Tuning a minibinder against a SnoaL-like protein

The surface this binder covers is a stretch of β-sheet on a bacterial SnoaL-like domain-containing protein, where aromatic and aliphatic side chains lie among charged ones. The 63-residue minibinder lays its first two helices across these strands.

Target sequence: MKTALQLLQAYQDNIQAPTSAAALFAEDGALEIPTVHVHAQGPAAIEQLVADLLVKIPDFRFKDFKVWIDTPDKVFGEYSVEALVVGTGKVYRQTYAGLLIAEGGKIKLLREALDTAAGARAFSMD

Starting binder: DDDFSAADQFVIEGAEHWFDDIKDDPEFLKQLLRRLRAMSRNRKARRQARKVERFLRENGYID

A model of the two together, with the target as the first chain:
């Protein structure tokens, strides 16, 4: 049974494969990014969210994962991305903070924080 | 450097905003308390540390 840390690592490792990333979530699991009003409930919604992200940022890959708090059922850490936004030609540079709660070897909640200014810069047309 | 990271700010806000999601895990709370105490120059972090510490003590997880 995967721990919370193993699940977060697997989510990051599979971000380029929306179906694989989404399959890590429980049927009632959620991905939330409250500051940008993202609330995806269940694997189907999460798969669509990840697929939509990859349309905008095809080379979206996580790097520099730092674990800050780690228990069997919960993990909190930081991870980064640096990749081109194809619609604007600008580089999206972001450091995420994420809390993951595991239940039954699946992701019950992944709640992330990001810098909205970094998003605004990368997604803005000049 | 000595600036608070996005993770530090998330931890400070998390103790206030998602405490119900973590309060069933005293080991997680003990690690959270250590990080909040390490940010003692931040007034909000000190307040959240006192709240987490009180919860741990009231439930018998620390003395």

All structures and binding outcomes here are computational estimates, and none has been measured. Each mutant is compared with the parent, the best design up to that point. Residues belong to the binder unless marked as the target's.

1. Q: What happens to binding if we go with Q31→N? In helix 2, Q31 rests on target I69 and hydrogen-bonds to the backbone of target D70. A: Predicted binding gets much weaker, so the parent stays. N31 still touches target I69 but loses the hydrogen bond, probably because its amide sits on a side chain one carbon shorter.

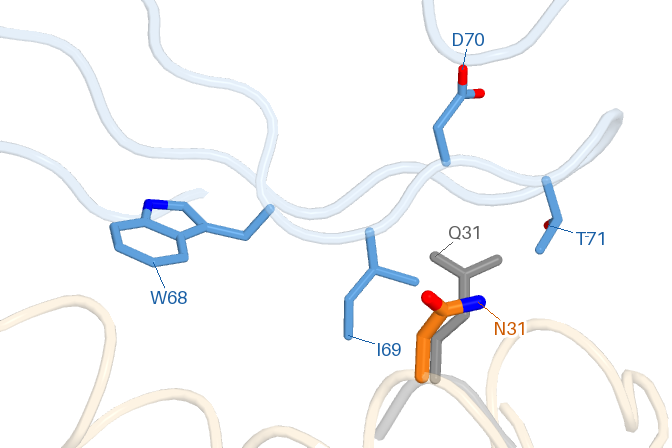
Q31→N, with the old side chain in gray, the new one in orange, and target W68, I69, D70 and T71 in blue. These views use one predicted model apiece and draw its polar contacts as dashes; the text counts only contacts that most of the models share.

2. Q: In which direction does L32→I push binding? L32, in helix 2, lies against target I69. A: Downward, in the prediction, and leucine stays. I32 keeps that contact, while helix 1 gains some contacts and loses others, including those of W18 with target L99 and R111. A β-branched side chain may alter how the helices settle.

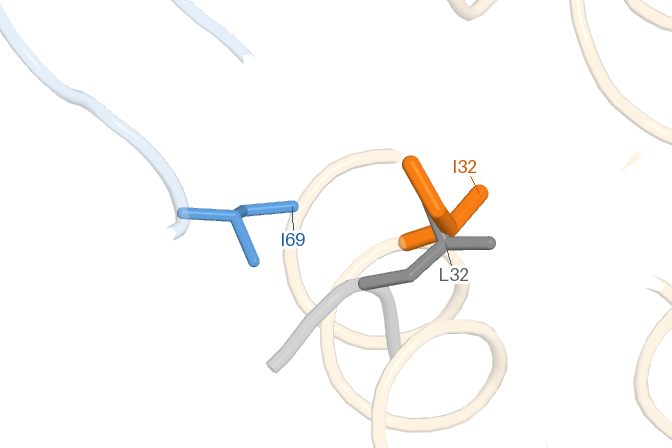
L32→I beside target I69.

3. Q: Does F28→W/R35→D compromise recognition of the target? In helix 2, F28 nestles among target I69, T71, K74, F76 and L99, and R35 leans on target W68. A: Yes, predicted recognition is badly compromised, and the mutant is dropped. It has no reliable modelled position on the target. Tryptophan may be too bulky, or aspartate a poor partner for target W68.

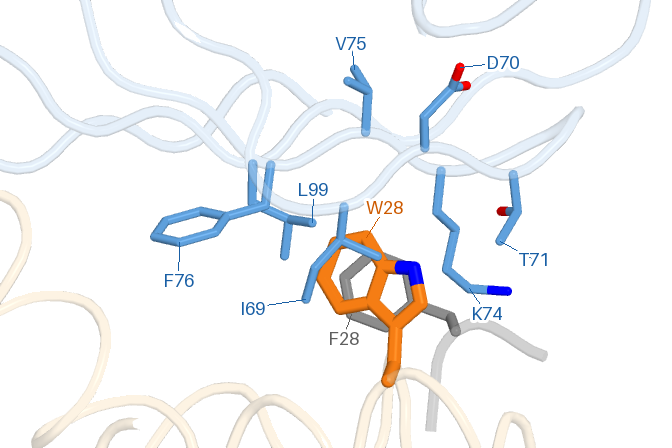
F28→W with target I69, T71, K74, F76 and L99.

4. Q: What happens to binding with S5→D/A7→D? Loop residue S5 grazes target E78, while A7, in helix 1, contacts target W68, F76 and E78 and makes a backbone hydrogen bond to the last. A: Computed binding gets far weaker, and the parent stands. How this mutant would dock is uncertain, but added negative charge near target E78 plausibly causes repulsion.

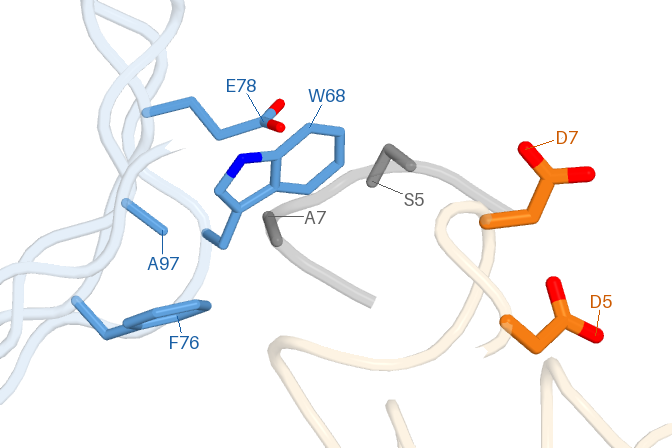
S5→D/A7→D laid onto the parent's pose, with target W68, F76, E78 and A97.

5. Q: In which direction does E27→K/Q31→S push binding? E27, in helix 2, touches target T71, and Q31 bonds to the target D70 backbone. A: Steeply downward, by prediction, so neither is kept. K27 only brushes target T71, S31 meets target I69 without the hydrogen bond, and D24 loses its salt bridge to target K74. The missing bond echoes mutant 1, though the charge reversal may also matter.

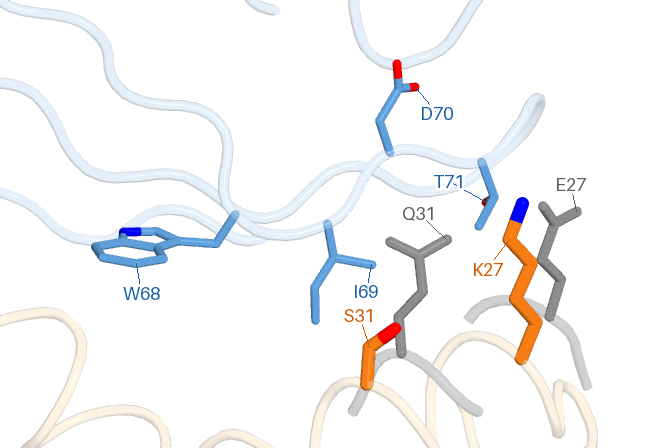
E27→K/Q31→S with target W68, I69, D70 and T71.

6. Q: Does E27→D/F28→V compromise recognition? Both original residues touch target T71, and F28 also reaches the hydrophobic target residues I69, F76 and L99. A: Yes, modelled recognition suffers greatly, and the parent remains. No dependable bound arrangement emerges. Valine may leave the ring's space unfilled, but its effect cannot be separated from that of D27.

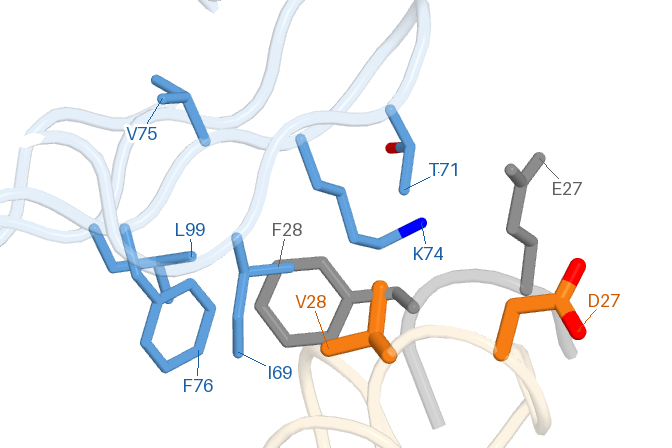
E27→D/F28→V with target I69, T71, K74, F76 and L99.

7. Q: What happens to binding if we choose R35→K? The arginine lies against target W68. A: Nothing really; predicted binding is roughly unchanged, and arginine stays. K35 touches target W68 and I69, suggesting that another long, positive side chain can do the same job.

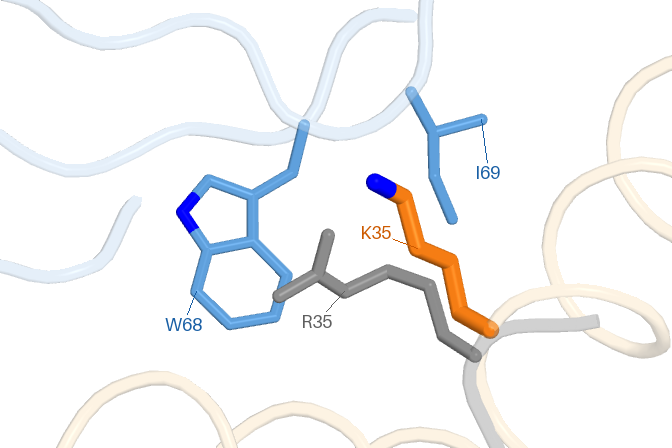
R35→K beside target W68 and I69.

8. Q: Which way does A7→R/L32→F push binding? A7 sits against target W68, F76 and E78, and L32 against target I69. A: Downward, as computed, so both are discarded. R7 lands near the like-charged target K66, and F32 reaches target I69 and F76. The binder shifts, taking F10 off target R111, E112 and A113. Either larger side chain could be responsible.

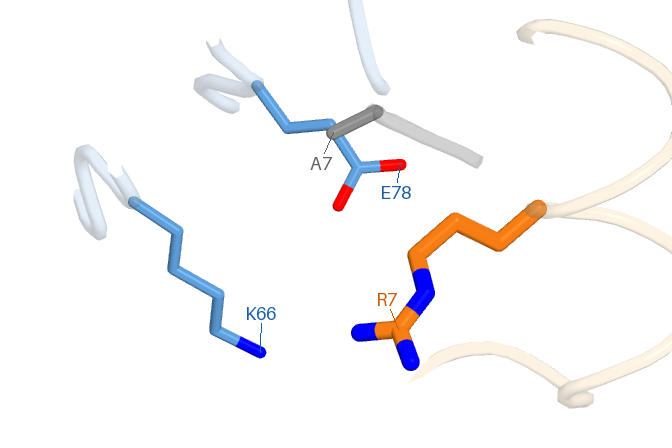
A7→R with target K66 and E78, the parent laid onto the new pose.

9. Q: Does D8→E/H17→K compromise recognition? Neither helix 1 residue has a consistent target contact. A: No, predicted recognition improves, and this mutant becomes the parent. E8 now lies against target W68, while K17 finds no steady partner. Glutamate's extra reach is a plausible reason, although neither substitution is tested alone.

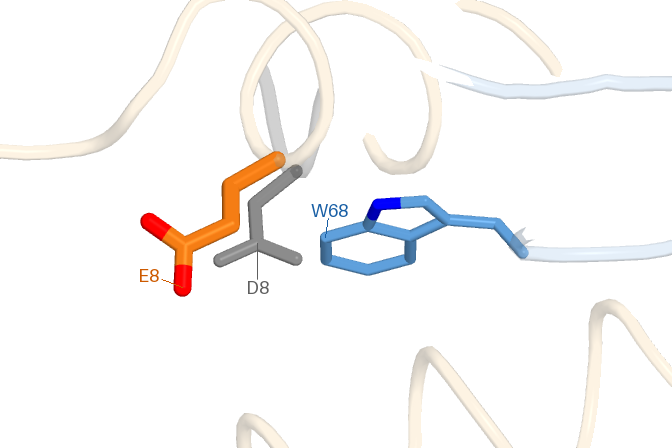
D8→E beside target W68.

10. Q: What happens to binding if we go with A6→I/K44→R? A6, in helix 1, skims target T95 and A97, and K44, in helix 3, makes no lasting contact. A: It is predicted to improve, and both substitutions carry forward. I6 meets target A97, A113 and D115, while R44 stays off the interface. The larger hydrophobic side chain probably covers more surface, though R44 could contribute indirectly.

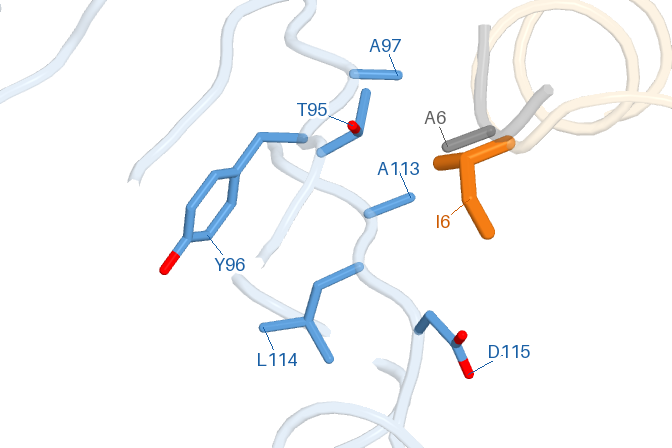
A6→I with target T95, A97, A113, L114 and D115.

11. Q: In which direction does F28→I/R35→Y push binding? F28 occupies its site between target I69, F76 and L99. In this parent, R35 touches target W68 and I69 and hydrogen-bonds to the former's backbone. A: Far downward in the prediction, and the mutant is set aside. Its placement is unresolved, but isoleucine lacks the flat ring and tyrosine lacks arginine's charged tip, so either could be costly.

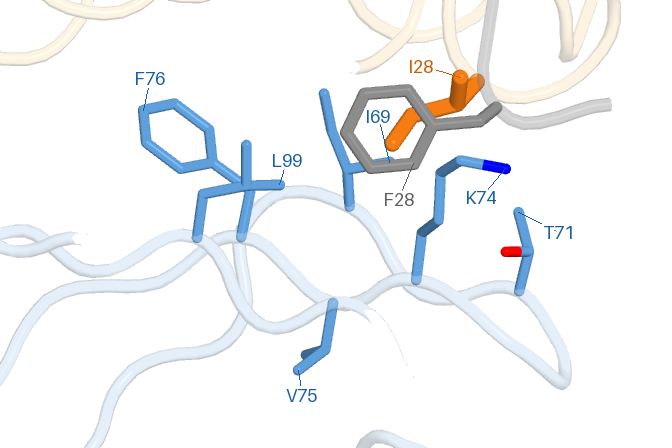
F28→I with target I69, T71, K74, F76 and L99.

12. Q: Does F28→H/Q31→M compromise recognition? Both original residues contact target I69, with F28 extending to target F76 and L99 and Q31 bonding to target D70. A: Yes, severely, as modelled, and the parent is retained. No trustworthy docking results. Histidine is more polar than phenylalanine and methionine cannot donate glutamine's hydrogen bond, so both are suspects.

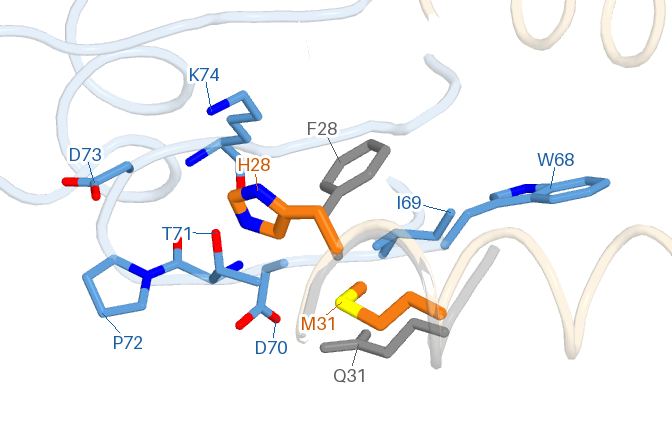
F28→H/Q31→M laid onto the parent's pose, with target I69, D70, T71 and K74.

13. Q: What happens to binding with G14→L? G14, in helix 1, has no steady contact with the target. A: Predicted binding improves, making this the new parent. L14 settles onto target F76 and L99. It likely fills a hydrophobic gap, and leucine also favors a helix more than glycine does.

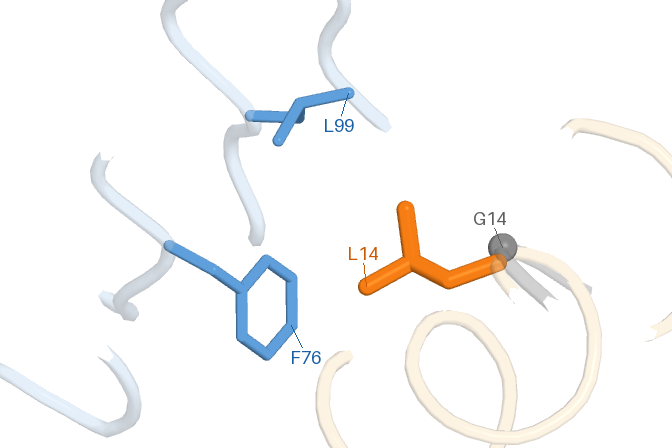
G14→L beside target F76 and L99.

14. Q: In which direction does L32→I push binding in this parent? L32 still rests on target I69. A: Nowhere; computed binding stays about level, and leucine is kept. I32 holds the same contact, with gains and losses elsewhere. The penalty seen in mutant 2 seems to depend on the surrounding design, though the contacts do not show why.

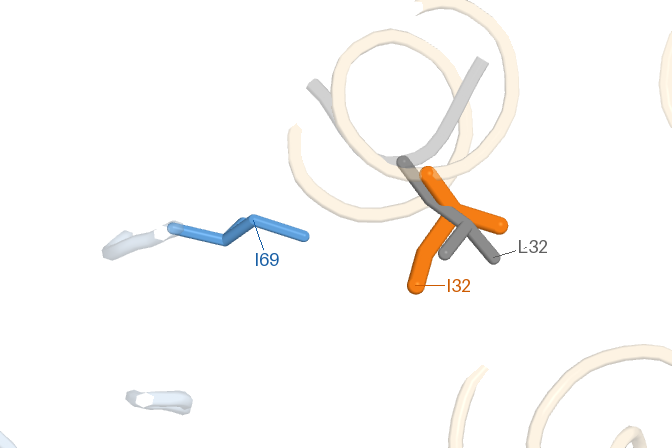
L32→I in the later parent, beside target I69.

15. Q: Does W18→Y compromise recognition? W18, in helix 1, leans on target R111. A: No, predicted recognition is essentially unaffected, and the parent stays. Y18 also contacts target R111, so either aromatic ring appears adequate against that arginine.

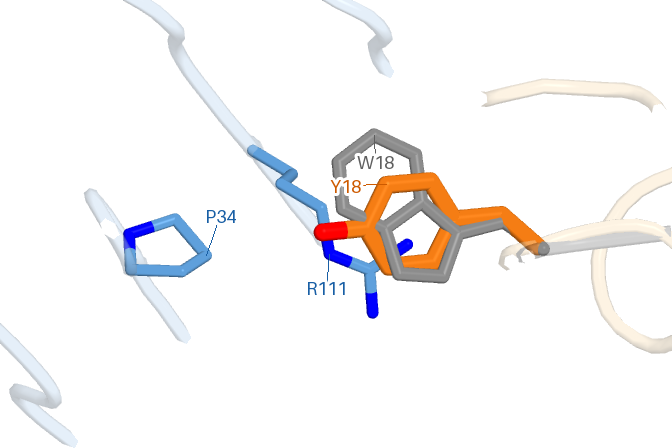
W18→Y with target P34 and R111.

16. Q: What happens to binding if we go with I6→S/R35→F? Here I6 covers target A113, L114 and D115, while R35 touches target W68 and I69 and bonds to the former's backbone. A: Binding is expected to get much weaker, and the mutant is rejected. S6 has no stable contact, and F35 keeps its neighbors but not the hydrogen bond. E8 and F10 also lose contacts, so the damage may have several sources.

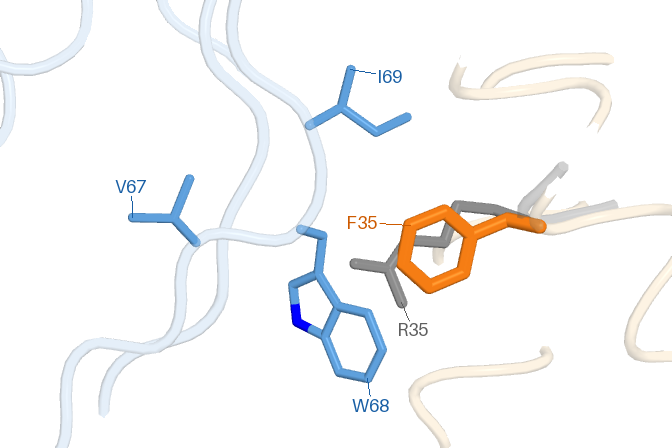
R35→F with target V67, W68 and I69.

The best design is mutant 13, which carries A6→I/D8→E/G14→L/H17→K/K44→R. It is predicted to bind far better than the starting binder, and its interface is modelled with confidence.

Final binder: DDDFSIAEQFVIELAEKWFDDIKDDPEFLKQLLRRLRAMSRNRRARRQARKVERFLRENGYID

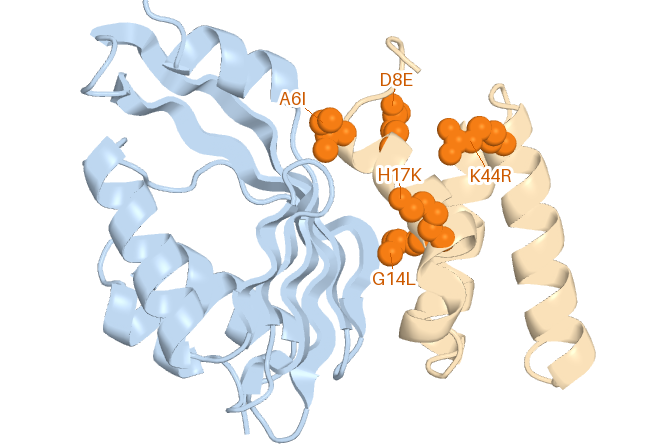
The final complex, with the target in pale blue, the binder in pale orange, and side chains that differ from the start as orange spheres.

So what does this target want? The predictions favor hydrophobic cover over target F76 and L99, supplied by F10, V11, L14 and F28. Leucine at 14 is the only gain traced to a single substitution. Isoleucine at 6 and glutamate at 8 also look useful, though each arrives with a partner. Around this core, the predictions favor glutamine at 31 to reach the target D70 backbone, and accept arginine or lysine at 35 and tryptophan or tyrosine at 18. The modelled salt bridges from D21 to target R111, and from D24 and D25 to target K74, are never tested directly.

The predictions argue against shortening Q31. On the weaker evidence of paired substitutions, they also discourage replacing F28, putting a charge at position 7, or giving up the bulk at 6 together with the arginine at 35.